# Fitting an antibody to an acidic face of glycine cleavage H protein

Picture a stretch of protein surface made of strands and loops, studded with glutamates and broken by a few exposed hydrophobic side chains, with helical residues at its edge. This was the site covered by our antibody Fv on the lipoyl-binding domain of glycine cleavage system H protein from Synechococcus sp.

The target sequence: IAVIGISAYAIDQLGDIVFLELPEVGSTIAIGASFGTVESVKAVEEVYAPVTGEIIERNEAALEAPEILNSDPYEQGWLLKVQ

The starting antibody: VH: QVQLVQSGAEVKKPGASVKVSCKASGYTLTDHLLSWVRQAPGQGLEWMGVIYRGNKAKYAQKLQGRVTMTTDTSTSTAYMELRSLRSDDTAVYYCARYNFGRADVWGQGTTVTVSS VL: DIQMTQSPSSLSASVGDRVTITCRASEDVRNFLSWYQQKPGKAPKLLIYAADNLETGVPSRFSGSGSGTDFTLTISSLQPEDFATYYCQQRYIGYTFGQGTKLEIK

A model of the two together, with the target as the first chain:
Amino acid sequence: IAVIGISAYAIDQLGDIVFLELPEVGSTIAIGASFGTVESVKAVEEVYAPVTGEIIERNEAALEAPEILNSDPYEQGWLLKVQ
Amino acid sequence: QVQLVQSGAEVKKPGASVKVSCKASGYTLTDHLLSWVRQAPGQGLEWMGVIYRGNKAKYAQKLQGRVTMTTDTSTSTAYMELRSLRSDDTAVYYCARYNFGRADVWGQGTTVTVSS
Amino acid sequence: DIQMTQSPSSLSASVGDRVTITCRASEDVRNFLSWYQQKPGKAPKLLIYAADNLETGVPSRFSGSGSGTDFTLTISSLQPEDFATYYCQQRYIGYTFGQGTKLEIK
Repeated sequence: IAVIGISAYAIDQLGDIVFLELPEVGSTIAIGASFGTVESVKAVEEVYAPVTGEIIERNEAALEAPEILNSDPYEQGWLLKVQ
Repeated sequence: QVQLVQSGAEVKKPGASVKVSCKASGYTLTDHLLSWVRQAPGQGLEWMGVIYRGNKAKYAQKLQGRVTMTTDTSTSTAYMELRSLRSDDTAVYYCARYNFGRADVWGQGTTVTVSS
Repeated sequence: DIQMTQSPSSLSASVGDRVTITCRASEDVRNFLSWYQQKPGKAPKLLIYAADNLETGVPSRFSGSGSGTDFTLTISSLQPEDFATYYCQQRYIGYTFGQGTKLEIK
């Protein structure tokens, strides 16, 4: 099981996160392909899959309150769990 | 089937306000960004703003201060209110859903006419 | 704000022609560029997203290319139903549209 997040460097470049868009649980992501988008006050970025797998869990708390990605990118700021 | 259905046409006088609704069905309104776009007669498309969760929004610079975009999740309805109307606000107003950056579903449009 | 400039503003062409429409951004918008078709009295319809991806149900005669600041929409063999106005839109910073390109039958 892989836990997928966004890097602290990417968070720093984006600034305050205002919207996060992720595929539903049960969807498949493919290594190197975009699986979601992150919109900040500055810009929009795509998030790319580091592995291929099926989504078994997504961070609903981050979808509800995307600012978690800014304040706690290491623990609460994960995006997907895939197998 | 994903659908956006907008409120009916409005005729307003300069200085008034208009509030256009956009009812979503077939998806959860807050799962995707919703944007408002207008088109004056014979003119191109003009982006007005986008609404995020929690009634946060980003507005086009030229409309900042005159526009408010909100959502009511209990009725799956988005709203765009434009205040201090001028004749050059006469346009068709569209709502559009962005699905992973793609404006793939549009409302039918709402004609707002501002005339004395 | 990022300005989007389309060329040409209007174009006359015959059925079967290859048509090319360009869009230039005032700043780098990466691949965050979409193309739309709009017929009179109708809402816009998405054709191309992420610069070169064809939306489901859109005929393969439509294609997109480019990245950064220079983008192109191509219709390889024009059909009667393709006479419309075409818009590009960037969504990297704001969600601004180009001015439109009206495609008319010759």

Every structure and binding change here was computed, and none was measured at the bench. Antibody residues carry a VH or VL label and are numbered sequentially along each chain; target residues have no label. A script chose the mutations and made each variant from the best design so far, which I'll call the template.

## The hydrophobic patches at F19 and L22

Let's begin with VH L33->W, in CDR-H1, where the leucine rested against F19. Computed binding went down sharply. The model could not place the antibody reliably, so we can only suspect that tryptophan was too bulky for the space.

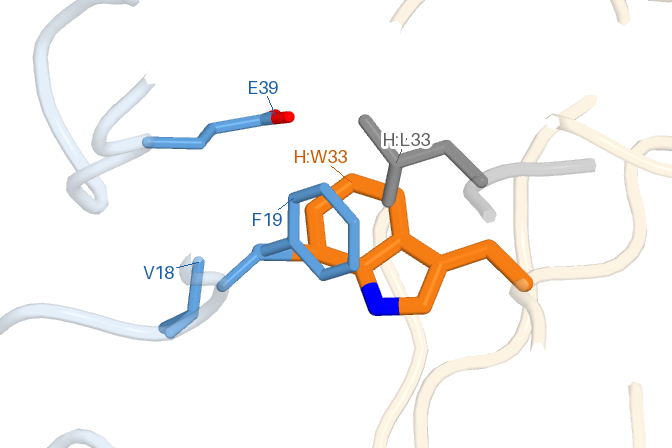
VH L33->W is shown near V18, F19 and E39, with the old side chain gray, the new one orange and target residues blue. In every panel, a dashed line is a polar contact in that particular model; the text follows the consensus of the predictions, so the two can differ.

Next came VH F100->Y together with VL R91->L. The CDR-H3 phenylalanine lay against E21, L22 and G36, with its backbone hydrogen-bonded to E21, while the CDR-L3 arginine only grazed T37 and V44. The pair was predicted to destabilize the complex greatly. No dependable structure emerged, and this variant alone could not divide the blame.

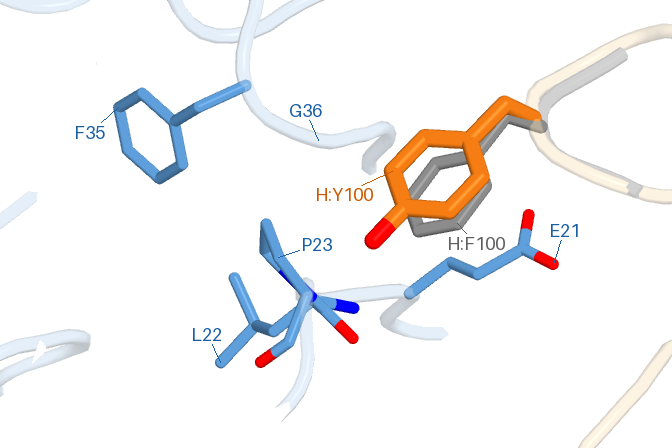
VH F100->Y is overlaid on the template's pose beside E21, L22 and G36.

Now take VH F100->Y alone, changing that same ring over E21, L22 and G36. It was expected to reduce affinity, though less than the pair had. Tyrosine gained a hydrogen bond to the L22 backbone but lost contact with G36, so its hydroxyl may have shifted the ring from a snug seat. The milder loss suggested that VL R91->L had added harm of its own.

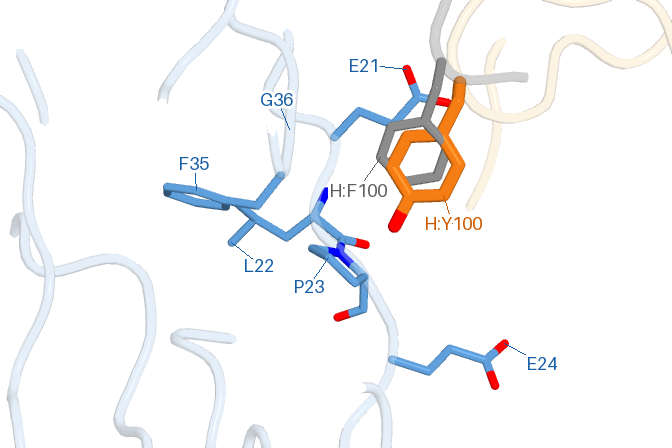
VH F100->Y appears with E21, L22, P23 and G36.

Back at the leucine on F19, we had VH L33->E. Computed binding hardly moved, and the starting design remained the template. Glutamate still touched F19 but sat near the like-charged E39. Elsewhere, VH K56 gained a salt bridge to E67 and VL I93 met A43, while VH H32 lost its hydrogen bond to E21. These changes may have cancelled out.

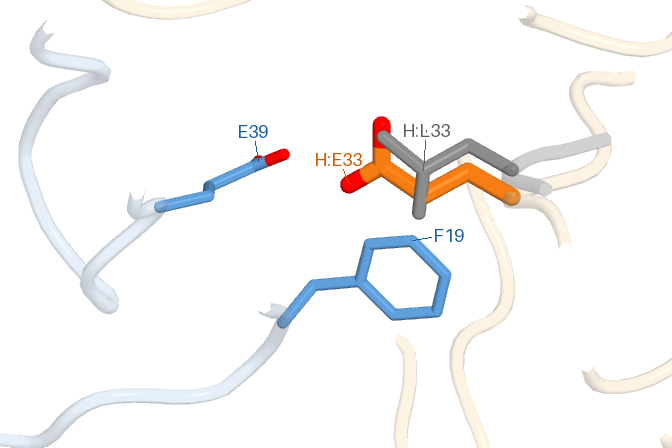
VH L33->E is drawn beside F19 and E39.

## The loop and strand from V41 to E46

VH K58->R replaced a CDR-H2 lysine that just brushed V41. The predicted stability of the complex was essentially unchanged, and the mutation was left behind. Arginine hydrogen-bonded to the V41 backbone, but such a bond may do little more than replace one to water.

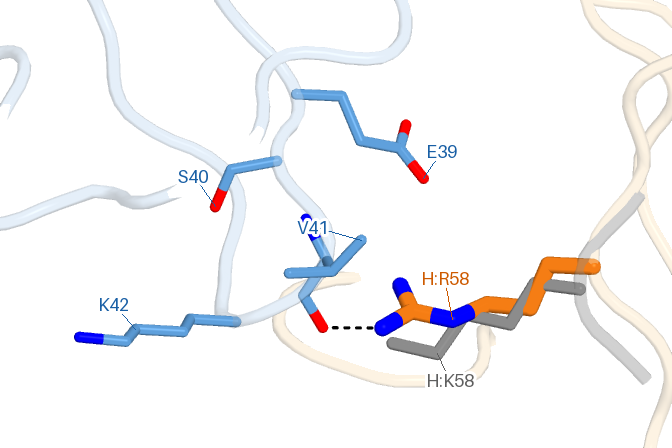
VH K58->R is shown alongside E39, S40, V41 and K42.

In CDR-L1, VL F32->Q replaced a ring lying across V44, E45 and E46. This was predicted to stabilize the complex, and the variant became the template. Glutamine kept contact with V44 and hydrogen-bonded to its backbone. An amide probably suited this acidic strand better than a nonpolar ring did.

Other residues may have contributed. VL R91 formed a salt bridge with E21, VL Y92 hydrogen-bonded to E45 and VL I93 met A43, although VH H32 lost its bond to E21 and VH R53 its packing against L63.

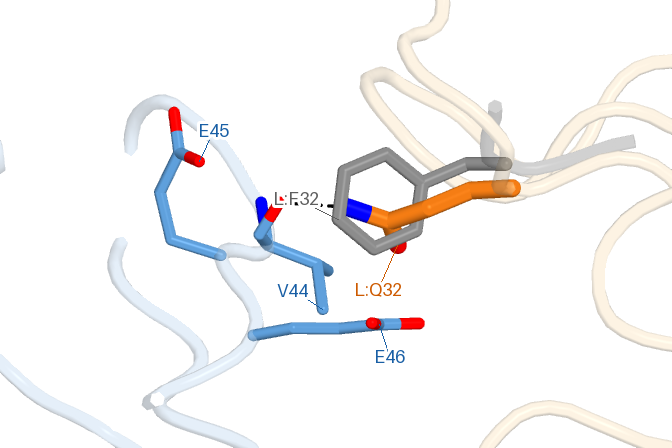
VL F32->Q is pictured with V44, E45 and E46.

## The rim near E21 and F19

VH N99->Q lengthened a CDR-H3 residue that had only glancing contact with E21. Expected affinity stayed level, so the template stood. VH H32 regained its bond to E21, but the glutamine itself remained marginal, probably too peripheral to matter.

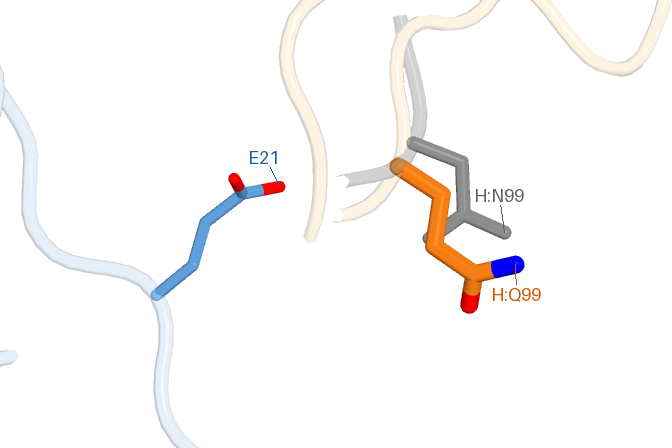
VH N99->Q is shown near E21.

What about VH D31->I, at a CDR-H1 aspartate that scarcely reached F19? Computed binding was again about the same, and the aspartate stayed. Isoleucine engaged F19 no better, which suggested that a hydrophobic group had little to rest on here.

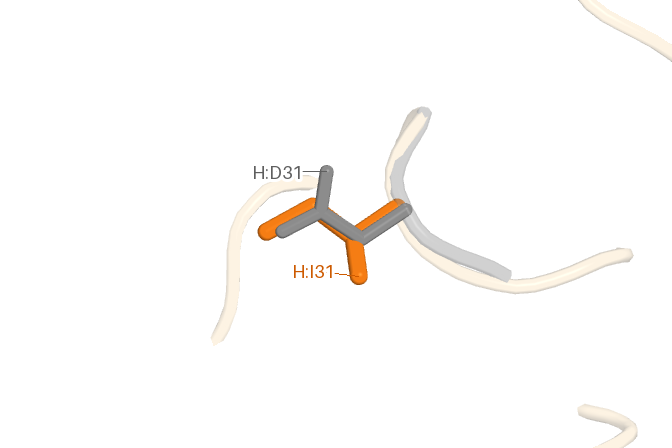
VH D31->I appears with no target residue close enough to draw.

## Around V44 and E39

VL Y92->L changed a CDR-L3 tyrosine that leaned on A43 and V44, hydrogen-bonded to E45 and shared a backbone-to-backbone hydrogen bond with V44. The mutation was predicted to destabilize the complex and was dropped. Leucine preserved only the backbone bond. VL Q32 also left V44 for E46, VL R30 took up the V44 backbone, and VL I93 came off A43. A ring able to hydrogen-bond may have helped organize this corner.

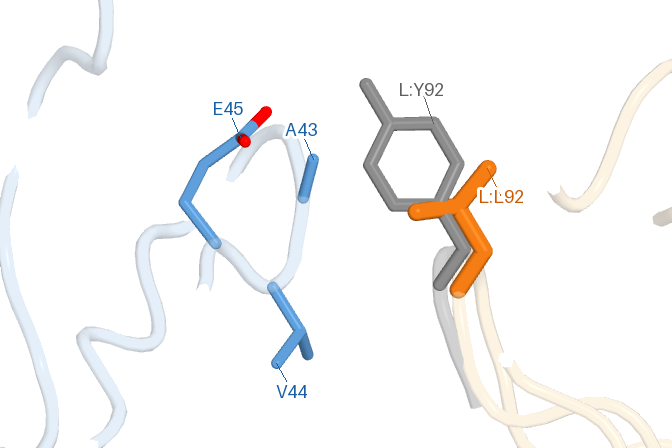
VL Y92->L is drawn with A43, V44 and E45.

With VH L33->K, we returned to the leucine resting on F19. Computed binding went up, giving us a new template. Lysine kept the F19 contact and added a salt bridge to E39, plausibly using its hydrocarbon stem for one and its charged tip for the other. Since glutamate had been tolerated here, charge was unlikely to be the whole story. Nearby, VL R91 switched from E21 to E46 and left V44, and VL Y95 lost its packing against E39.

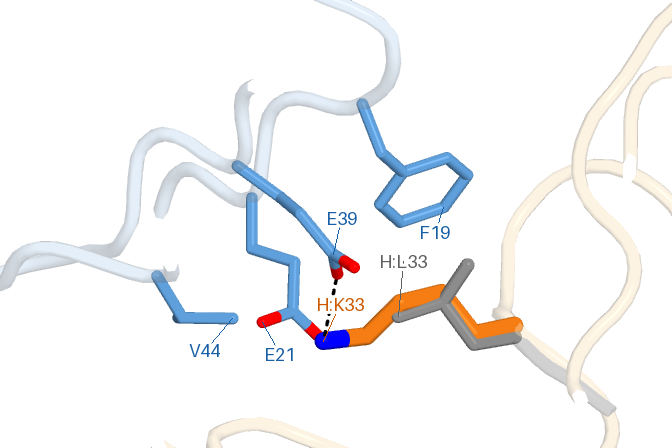
VH L33->K is shown among F19, E21, E39 and V44.

Then VH Y52->F was paired with VL R30->K. The CDR-H2 tyrosine covered V18, F19 and E39 and hydrogen-bonded to E39; the CDR-L1 arginine made a salt bridge with E45. Together they left expected affinity much as it was, and neither was kept. Phenylalanine preserved the packing without the hydrogen bond, and the new lysine found no lasting partner. Fresh contacts from VH K58 to E39, S40 and V41 may have compensated.

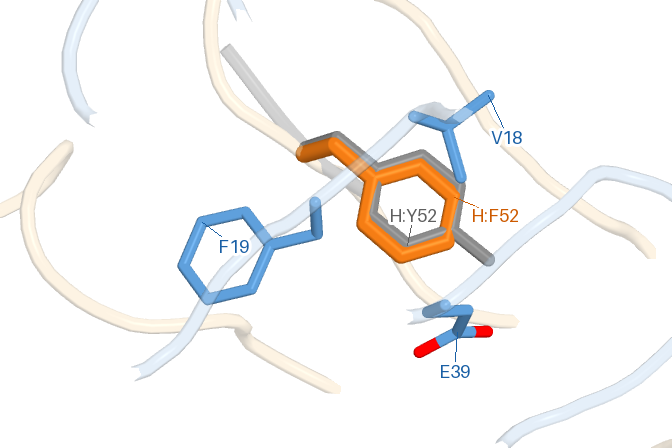
VH Y52->F is pictured beside V18, F19 and E39.

Another variant combined VH K33->P with VL Y92->H. The lysine had touched F19 and bridged to E39. The tyrosine had lain along A43, V44 and E45, bonding to E45 and the V44 backbone. This combination was expected to enhance affinity, and both mutations entered the template.

Proline still touched F19. Histidine gave up the tyrosine's packing and its bond to E45, but kept the backbone pairing and added a side-chain hydrogen bond to the V44 backbone. VL R91 moved from E46 to bridge E21 and E39, perhaps replacing the lost lysine's charge, and VH K58 bonded to the S40 backbone. Neither mutation was tested alone, so the credit belonged to the pair.

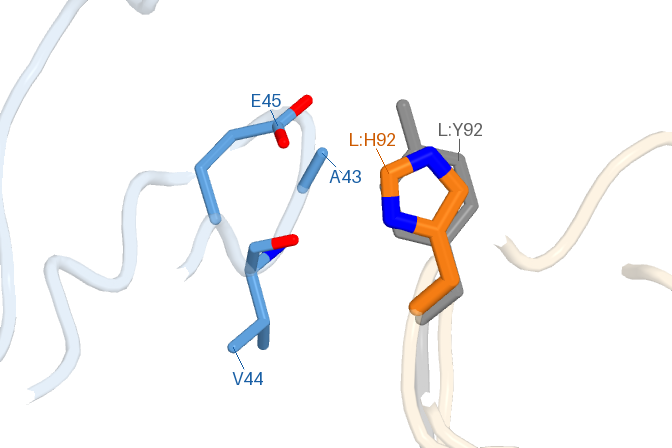
VL Y92->H appears next to A43, V44 and E45.

## The aromatic contacts at V18, F19 and G36

Consider VH Y52->I with VL Q32->K. The tyrosine sat over V18, F19 and E39, bonding to E39, while the glutamine held V44 by packing and a hydrogen bond to its backbone. Computed binding fell steeply, and the template was retained. Isoleucine touched the same residues as tyrosine, and lysine lay against V44 and E45, but both hydrogen bonds vanished. At the helical edge, VH R53 rearranged and VH K56 lost E67. Either mutation, or both, could have been responsible.

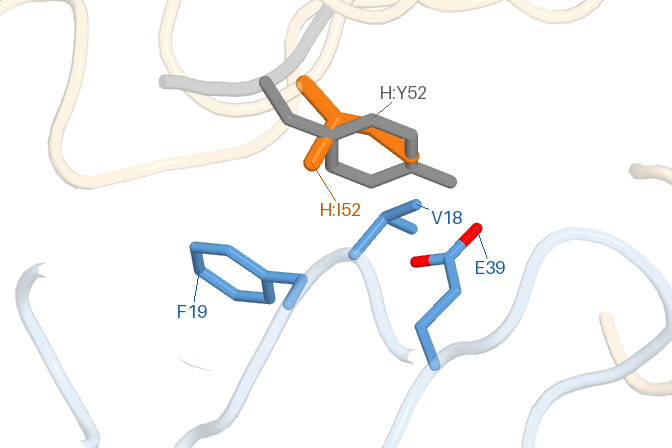
VH Y52->I is shown with V18, F19 and E39.

VH Y52->K changed only that tyrosine over V18, F19 and E39. It was predicted to destabilize the complex severely. Lysine made a salt bridge with E39 but lost V18. VH K58 let go of E39 and S40, and VH K56 of E67, although VH R53 gained a bridge to E64. The new charge probably displaced an existing partner of E39 while sacrificing the ring's broad contact.

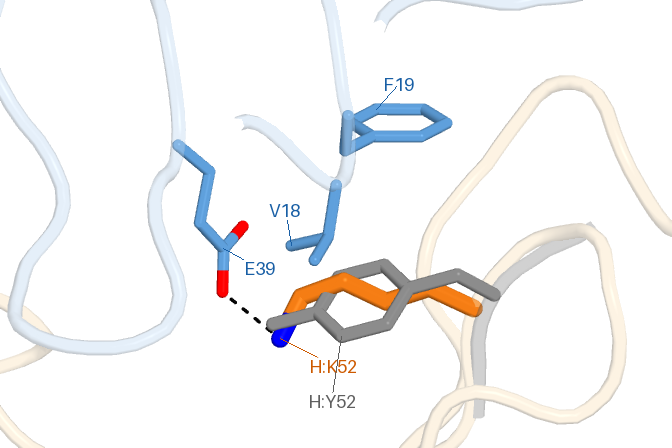
VH Y52->K is drawn against V18, F19 and E39.

VH F100->I replaced the ring seated on E21, L22 and G36. This was expected to reduce affinity, so phenylalanine stayed. Isoleucine kept the backbone bond to E21 and the G36 contact, but traded packing against E21 and L22 for P23. Like tyrosine, it apparently could not reproduce phenylalanine's fit across the whole patch.

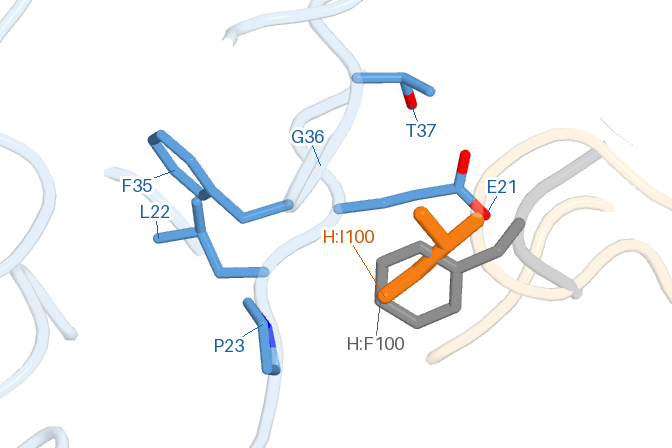
VH F100->I is pictured among E21, L22, P23 and G36.

## The whole interface

The best design carried VH L33->P, reached by way of lysine, along with VL F32->Q and VL Y92->H. Its computed binding was far better than the starting antibody's, and its interface was predicted with confidence.

Its sequence: VH: QVQLVQSGAEVKKPGASVKVSCKASGYTLTDHPLSWVRQAPGQGLEWMGVIYRGNKAKYAQKLQGRVTMTTDTSTSTAYMELRSLRSDDTAVYYCARYNFGRADVWGQGTTVTVSS VL: DIQMTQSPSSLSASVGDRVTITCRASEDVRNQLSWYQQKPGKAPKLLIYAADNLETGVPSRFSGSGSGTDFTLTISSLQPEDFATYYCQQRHIGYTFGQGTKLEIK

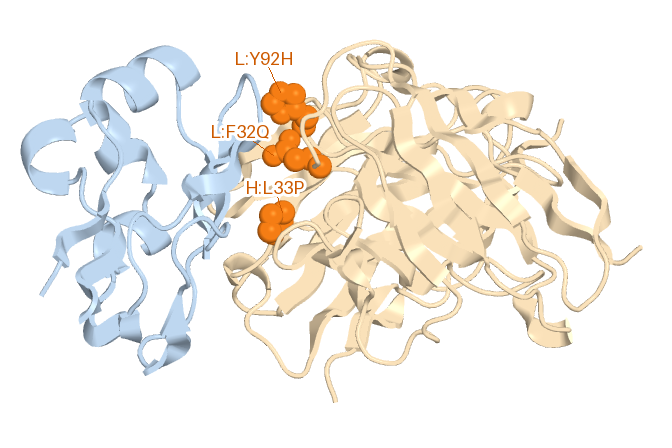
The final complex is shown with the target pale blue, the antibody pale orange and the side chains that differ from the start as orange spheres.

So what did this target want? On the hydrophobic patches, the predictions favored rings: phenylalanine at VH 100, and tyrosine at VH 52, where phenylalanine also seemed tolerable. At VH 33, they favored a side chain that touched F19 without great bulk, such as lysine or, alongside VL H92, proline.

Along the V44 strand, they favored hydrogen-bonding side chains, with glutamine at VL 32 and a polar ring at VL 92. Around these sat positive charges matched to the glutamates: VH K56 with E67, VH K58 with E39, VL R30 with E45, and VL R91 with E21 and E39.

The predictions argued against tryptophan at VH 33, tyrosine or isoleucine at VH 100, leucine at VL 92 and lysine at VH 52. Even on so acidic a surface, they favored keeping a well-seated ring over trading it for a salt bridge.